User: The target is an Hpt domain-containing protein from Undibacterium, and the binder is a nanobody. Both are numbered sequentially along the chains shown here.
Target: MPAFNYAAALQAADPEIIDIMAAPFLAALPQYLQDIETAASEQRHSDLRRHAHTLKGLAGNFGAEPIVSLSHTIEELGKQEQSAEAQPLLTTLKNELREFITVLSASA
Starting nanobody: EVQLVESGGGLVQAGGSLRLSCAASGSISDIDLMGWYRQAPGKQRVVVASILGDGRAGYSNSVKGRFTISRDNAKNTVYLQMNSLKPEDTAVYYCWLTDPDNNQYWGQGTQVTVSS

Modelled complex:
């Protein structure tokens, strides 16, 4: 499948926000991912929902649609108290975050 | 729904300081970015600073080192400490935030005037 074009998405996003928030967001991403992984592993449904909701919003500011979509799915799994079903999505989420980090770091 | 109320603007001499406050009503824990924009006379509104819910912040180059943004999540309030003010900082300052669905909310603005 063709990979999502994060560089094109960043060019369409608000350049002022990208300029000032790319570095803070990059610094925060490991913690957001860890919080999601921990909540899914420990089946902490409310925490999983909340952490996924936060990542969804932050990724949306950067036009990172695959991360928004995955985060939304994980958020819904938390709402439905099906947090264990998030585990298979975490590998895909990590891969998408790696791609996005690479592109965002180059534009910062 | 989020409502924003700014305060703290005024007239100050160059080199002085001001602290702006913005109180948000609503569910601020679901809000990923809060910040400040400013609009100088005859210019477009531009970003000054923004802050994540965890306290990590970004600044425009024109204010970096002089301004500090902070937030108190318990009070649903964001602050802008403005030091070493210059006449170029004269503007209406607007509190701003987004929610995770990218809805944007704006305050009514507070005037900051820096005289030489």
């Amino acid at each position: 499948m063709p990979a999502f074009n994060y560089a094109a998405a960043l060019q369409a996003a608000d350049p002022e926000i990208i300029d000032i928030m790319a570095a803070p967001f990059l610094a925060a991403l490991p913690q957001y991912l860890q919080d999601i992984e921990t909540a899914a592993s420990e089946q902490r449904h409310s925490d999983l929902r909340r952490h996924a909701h936060t990542l969804k919003g932050l990724a949306g500011n950067f036009g990172a649609e695959p991360i928004v979509s995955l985060s939304h799915t994980i958020e819904e799994l938390g709402k439905q108290e099906q947090s264990a079903e998030a585990q298979p999505l975490l590998t895909t989420l990590k891969n998408e975050l790696r791609e996005f980090i690479t592109v965002l770091s180059a534009s910062a | 729904e989020v409502q924003l109320v700014e305060s703290g603007g005024g007239l100050v001499q160059a080199g002085g300081s001001l602290r702006l406050s913005c109180a948000a009503s609503g569910s601020i824990s679901d809000i990923d970015l809060m910040g400040w924009y400013r609009q100088a006379p005859g210019k477009q509104r531009v970003v000054v600073a923004s802050i994540l819910g965890d306290g990590r912040a970004g600044y425009s180059n024109s204010v970096k080192g002089r301004f500090t943004i902070s937030r108190d999540n318990a009070k649903n309030t964001v602050y802008l400490q403005m030091n070493s003010l210059k006449p170029e900082d004269t503007a209406v300052y607007y509190c701003w935030l987004t929610d995770p669905d990218n809805n944007q909310y704006w305050g009514q603005g507070t005037q900051v005037t820096v005289s030489s």
Which surface of the target does the nanobody cover?

Model: Mostly a helical face. Its centre is greasy, with Ile17, Ile20, Met21, Pro24, Ala27, Ala28 and Leu58, and beside that lies a more polar strip with His53, Thr54, Lys56, Gly57 and Asn61. In the starting design, the nanobody's Leu52, in its second binding loop (CDR2), sits against the target's Met21, Pro24 and Leu58, while Trp96 in CDR3 meets Ile17. Asp32 in CDR1 hydrogen-bonds to Asn61 and to the backbone of Leu58, and Asp101 in CDR3 pairs with Lys56. Nothing here was measured in a lab: the structures are predicted, and each effect is called from a structure prediction model's own score for the interface.

User: Take the starting design as the reference. What does tryptophan in place of the nanobody's Ile51, in CDR2, do?

Model: With that substitution, the design is expected to be a much weaker binder, so the reference stays. Ile51 only grazes the target's Met21. With Trp51 the model no longer settles on a reliable arrangement, so there are no new contacts to read. A likely reason is size: the large ring system may not fit where a smaller side chain sat close to the helix.

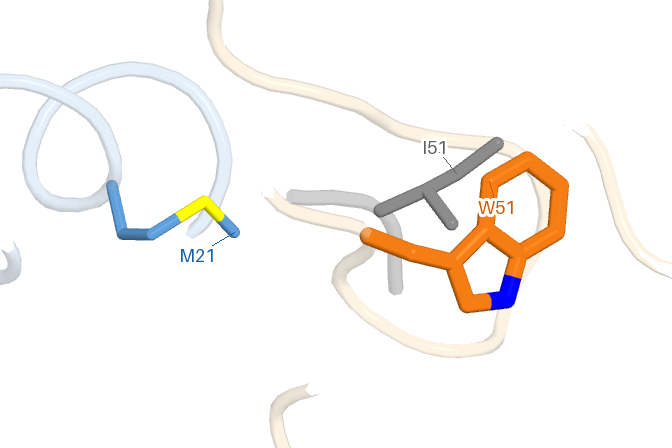
Tryptophan in place of the nanobody's Ile51, near the target's Met21, with the old side chain in gray, the new one in orange and the target's residues in blue. Here and below, any dashes link polar atoms that lie close in one sampled model; the description keeps to bonds found in a majority of the models.

User: And arginine in place of Leu52, one position along in the same loop?

Model: This design, too, is predicted to bind much more weakly, and the reference is unchanged. Leu52 lies against the target's Met21, Pro24 and Leu58, all greasy. Arg52 leaves the model without a dependable pose. Putting a positive charge into such an oily patch probably costs more than it returns.

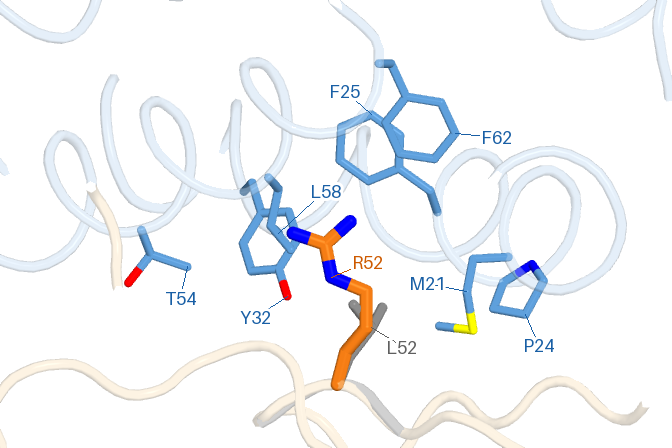
Arginine in place of Leu52, laid onto the earlier design's pose, with the target's Met21, Pro24, Phe25, Tyr32, Thr54, Leu58 and Phe62.

User: Gly58 is also in CDR2 and has no side chain. What if leucine replaces it?

Model: A much weaker binder is the expectation, and the reference is kept. Gly58 lies lightly against the target's Ile20, Met21 and Pro24. Leucine should suit greasy neighbours by its chemistry, yet the predicted complex loses its definition. The probable problem is bulk, since glycine may be there because little room is left.

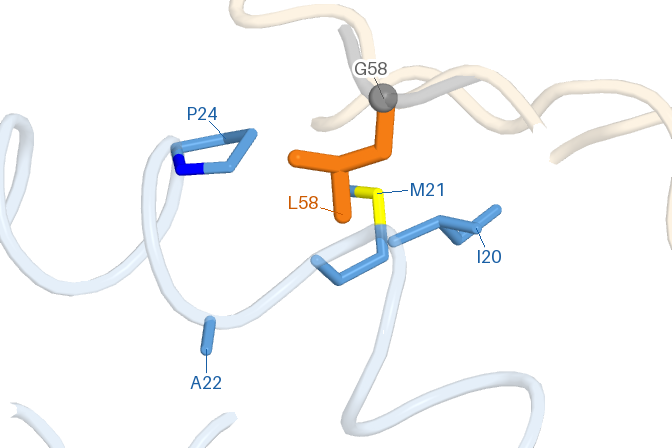
Leucine in place of Gly58, laid onto the earlier design's pose, with the target's Ile20, Met21, Ala22 and Pro24.

User: Now a gentler change: isoleucine in place of Leu33 in CDR1.

Model: Gentle as it looks, the design with this substitution is predicted to be a far weaker binder, and the starting design remains the reference. Leu33 rests on the target's Met21 and Asn61, whereas Ile33 gives no pose that can be trusted. The two side chains are equally greasy and equal in size, so the difference presumably lies in shape: isoleucine branches closer to the backbone.

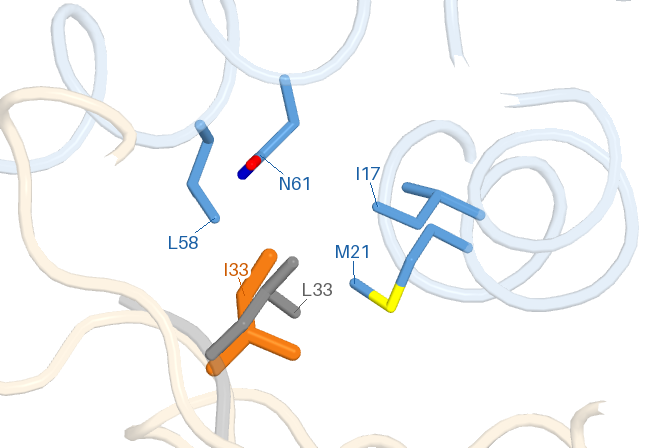
Isoleucine in place of Leu33, with the target's Ile17, Met21, Leu58 and Asn61.

User: Moving to CDR3, what about leucine in place of Pro100?

Model: This design is expected to be a stronger binder, and it becomes the new reference. Pro100 touches only the target's His53, while Leu100 reaches His53, Thr54 and Gly57. Nearby, Asn102 gains hydrogen bonds to Asn61 and to the backbone of Gly57, although Asp32 gives up its bond to the backbone of Leu58. The longer, flexible greasy side chain probably covers this part of the helix better than proline's compact ring.

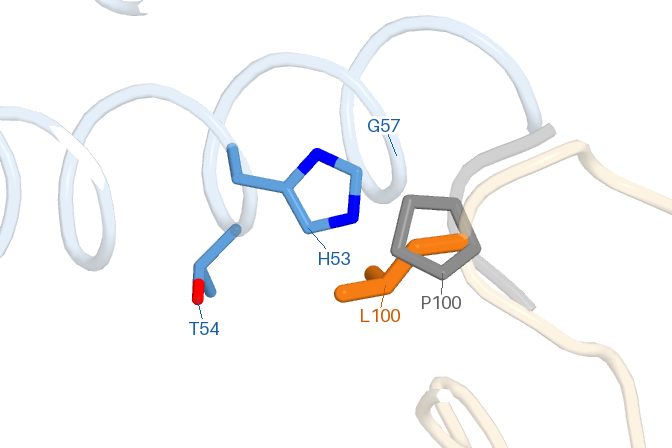
Leucine in place of Pro100, with the target's His53, Thr54 and Gly57.

User: With Leu100 in the reference, what does asparagine do in place of Thr98, also in CDR3?

Model: The prediction is a weaker binder, so the Leu100 design stays as the reference. Thr98 has only slight contact with the target's Asn61, and Asn98 does form a hydrogen bond to it. However, Asn102 loses its bonds to that same Asn61 and to the backbone of Gly57. The new polar group seems to displace a better arrangement rather than add to it.

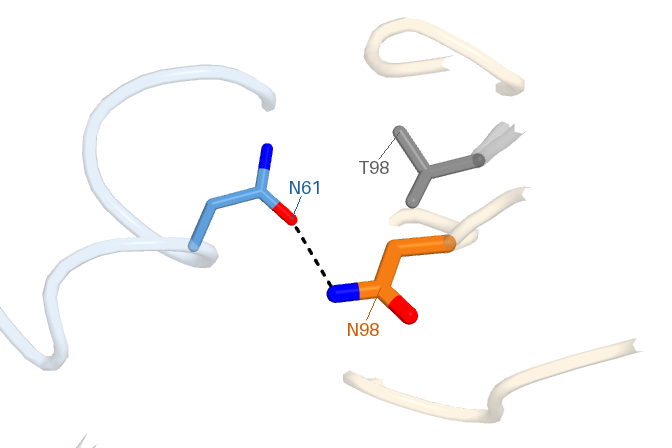
Asparagine in place of Thr98, with the target's Asn61.

User: Isoleucine fared badly at Leu33 in the starting design. How about methionine there, in the current reference?

Model: Methionine in place of Leu33 is predicted to leave binding about the same, and the reference is not replaced. Leu33 now leans on the target's Asn61. Met33 keeps that contact and adds Met21, but the nanobody's Tyr37 loses a hydrogen bond to the target's Asp14. Methionine is greasy and unbranched, which may be why it is tolerated here.

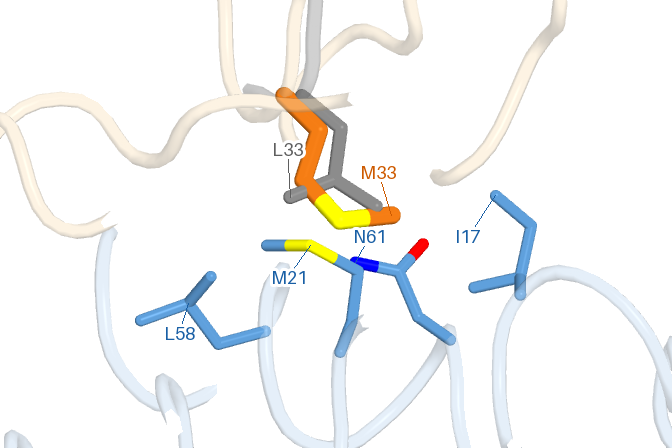
Methionine in place of Leu33, with the target's Ile17, Met21, Leu58 and Asn61.

User: What happens with phenylalanine in place of Gln104, towards the end of CDR3?

Model: The resulting design is expected to bind far more weakly, so the reference holds. Gln104 has no steady contact with the target, and Phe104 yields no reliable complex to inspect. The contacts therefore don't explain the drop. An effect on the loop's own shape is possible, but nothing here shows it.

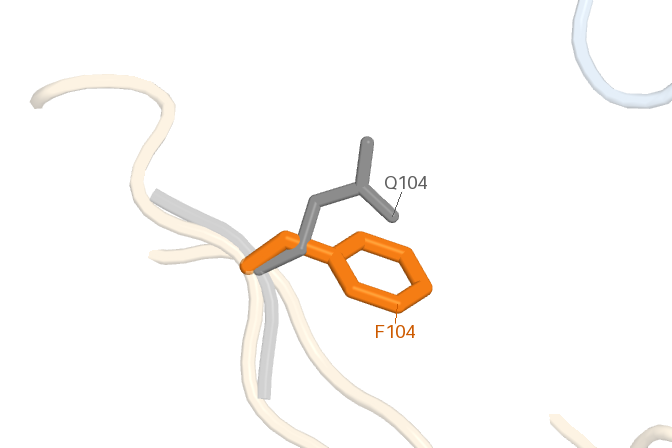
Phenylalanine in place of Gln104, where no target residue is close enough to be drawn.

User: Back to CDR1: aspartate in place of Ile31?

Model: The substitution gives a design predicted to be a stronger binder, and it is the new reference, carrying Asp31 as well as Leu100. Ile31 makes no steady contact. Asp31 touches the target's Thr54 and hydrogen-bonds to it, and Leu100 now reaches Leu58 too. In exchange, Asp32 loses its hydrogen bond to Asn61, and Tyr37 its bond to Asp14. An acidic, polar side chain plausibly suits this polar edge better than a greasy one with nothing to cover.

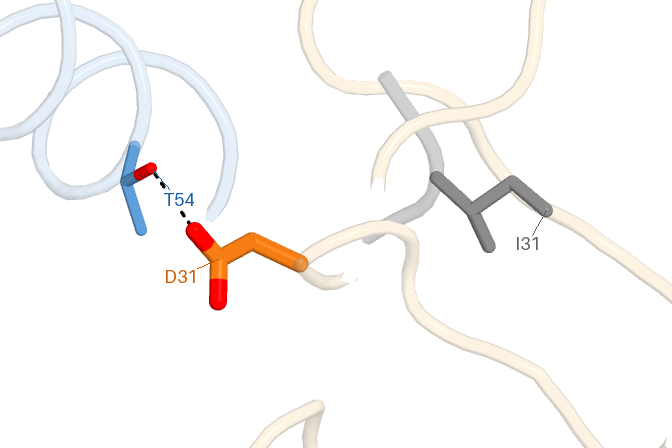
Aspartate in place of Ile31, with the old binder laid onto the new pose, and the target's Thr54.

User: Arginine failed at Leu52 earlier. Does isoleucine, which is still greasy, do better in the new reference?

Model: Not by this prediction: with isoleucine in place of Leu52, the design is expected to be a much weaker binder, and the reference stands. Leu52 sits firmly against the target's Met21 and Pro24. Ile52 has only loose contact with Met21, Ala28, Tyr32 and Leu58, and Leu100 loses its hold on Leu58. Being greasy is apparently not enough here, and leucine's particular shape seems to matter.

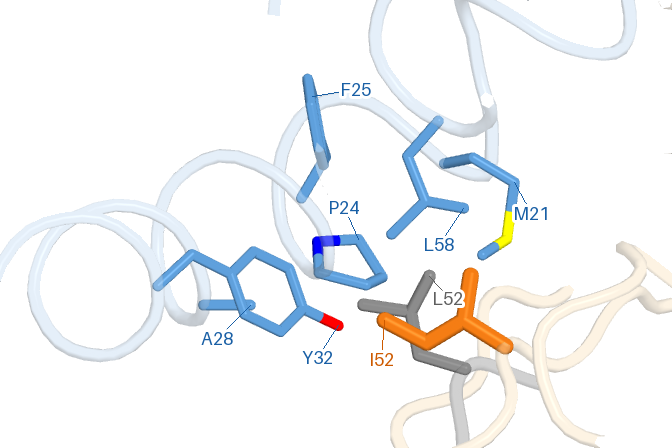
Isoleucine in place of Leu52, with the target's Met21, Pro24, Phe25, Ala28, Tyr32 and Leu58.

User: Would arginine be useful in place of Leu100, so close to the polar strip?

Model: It is predicted to make a far weaker binder, so Leu100 is retained. Leu100 covers the target's His53, Thr54, Gly57 and Leu58. Arg100 hydrogen-bonds to His53 but lies against Lys56, and Asn102 loses its bonds to Asn61 and the backbone of Gly57. Two positive charges side by side repel, which is a likely part of the cost.

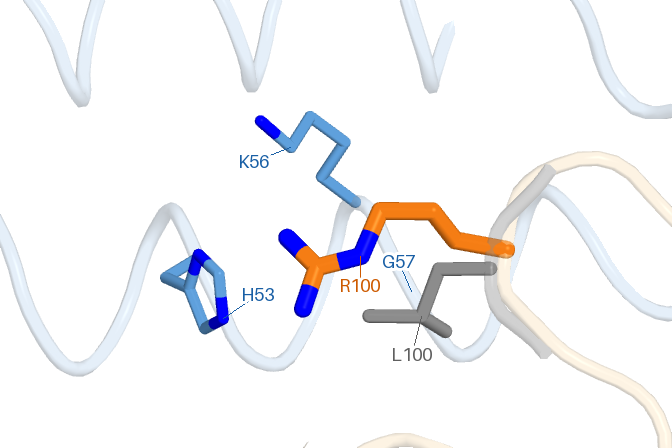
Arginine in place of Leu100, with the old binder laid onto the new pose, and the target's His53, Lys56 and Gly57.

User: What about threonine in place of Ala57 in CDR2?

Model: Much weaker binding is predicted for this design, and the reference does not change. Ala57 is small and just brushes the target's Met21 and Pro24. With Thr57 no trustworthy pose emerges. Threonine is both bulkier and more polar than alanine, and either property could be unwelcome against this greasy surface.

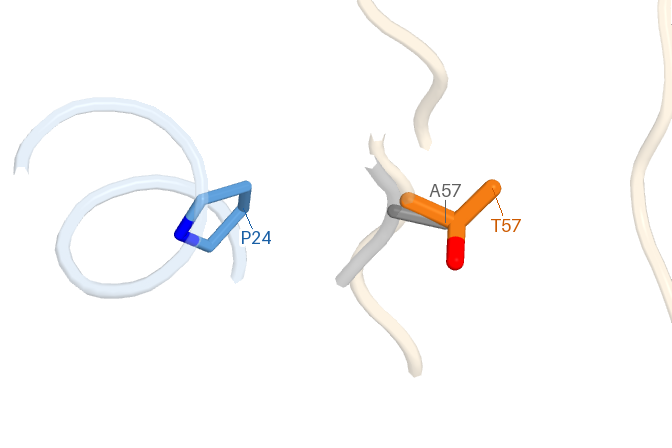
Threonine in place of Ala57, with the target's Pro24.

User: Asp31 came in with the current reference. Is its charge important, or would asparagine do in its place?

Model: The design with Asn31 is expected to be a much weaker binder, so Asp31 stays. Asn31 still touches the target's Thr54, but the hydrogen bond is gone. The two side chains are nearly the same size, so the negative charge, the hydrogen bond or both probably matter.

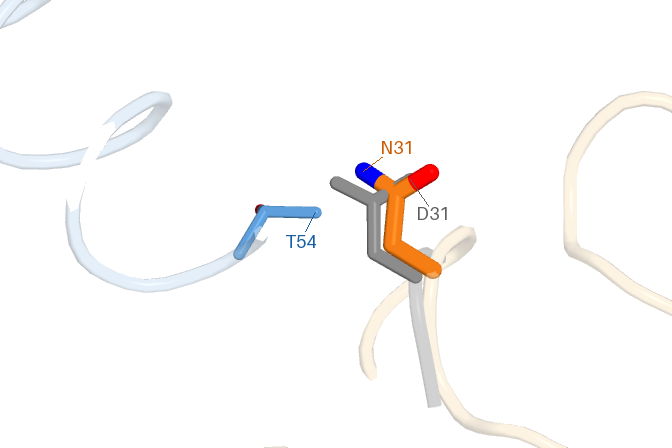
Asparagine in place of Asp31, with the target's Thr54.

User: And if Leu100 is cut back to alanine?

Model: Alanine in place of Leu100 gives a design predicted to be a weaker binder, though the drop is smaller than with arginine, and the reference is kept. Ala100 holds on to the target's His53 but gives up Thr54, Gly57 and Leu58. Asp101 regains its salt bridge with Lys56, while Asn102 loses its hydrogen bond to Asn61. The short side chain likely leaves too much of the surface uncovered.

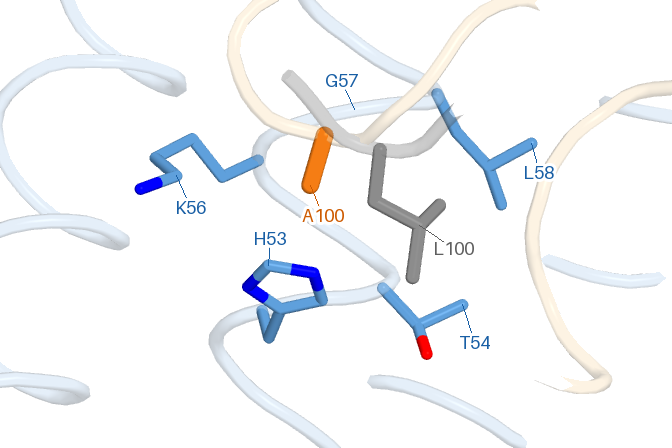
Alanine in place of Leu100, with the target's His53, Thr54, Lys56, Gly57 and Leu58.

User: Tyr59 follows Gly58 in CDR2. What does valine do in its place?

Model: Very little: the design is expected to bind about as well as the reference, which therefore stays. Tyr59 has only marginal contact with the target's Ile20, and so does Val59. The position appears to lie at the edge of the interface, where losing an aromatic ring costs little.

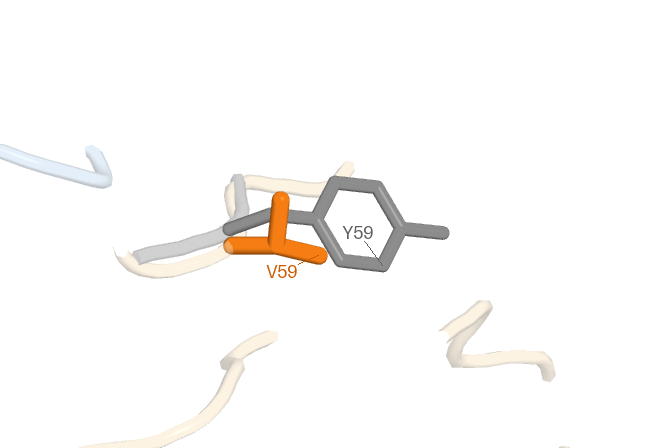
Valine in place of Tyr59, where no target residue is close enough to be drawn.

User: Leucine did poorly at Gly58 in the starting design. What about tryptophan there in the current reference?

Model: Tryptophan in place of Gly58 is also predicted to make a far weaker binder, and the reference is unchanged. The glycine's light contacts with the target's Ile20, Met21 and Pro24 give way to a complex with no dependable arrangement. As with leucine, the side chain is probably too big for the space.

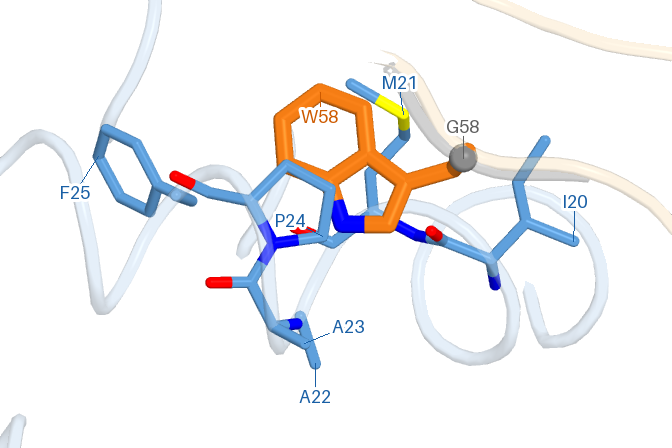
Tryptophan in place of Gly58, laid onto the earlier design's pose, with the target's Ile20, Met21, Ala22, Ala23, Pro24 and Phe25.

User: So which design comes out best?

Model: The one that carries leucine in place of Pro100 and aspartate in place of Ile31. It is predicted to be a much stronger binder than the starting design, though whether it binds in reality is unknown.
Final nanobody: EVQLVESGGGLVQAGGSLRLSCAASGSISDDDLMGWYRQAPGKQRVVVASILGDGRAGYSNSVKGRFTISRDNAKNTVYLQMNSLKPEDTAVYYCWLTDLDNNQYWGQGTQVTVSS

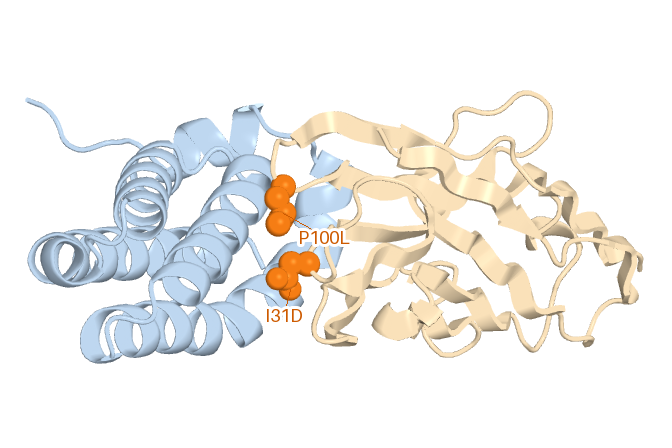
The whole final complex, with the target in pale blue, the nanobody in pale orange, and Asp31 and Leu100 as orange spheres.

User: What, then, does this target want from a binder?

Model: The predictions favor a snug, greasy centre with a well-matched polar edge. Against the target's Met21 and Pro24, they favor leucine at position 52, and neither a charge nor a branched isoleucine replaces it. Position 33 accepts leucine or methionine, while isoleucine fares badly, although it was tried only in the starting design. Positions 57 and 58 favor staying as small as alanine and glycine, and tryptophan at 51 is best avoided.

Along the polar strip, position 100 favors a greasy side chain long enough to span His53, Thr54, Gly57 and Leu58. Alanine falls short, and arginine brings a positive charge up to Lys56. Position 31 favors aspartate, which bonds to Thr54. Asn102 is worth protecting, since its hydrogen bonds to Asn61 and Gly57 are disturbed in several of the weaker designs, though it was never changed itself. Finally, a residue without target contacts is not automatically free to change: phenylalanine at 104 is predicted to be costly for reasons the contacts don't reveal.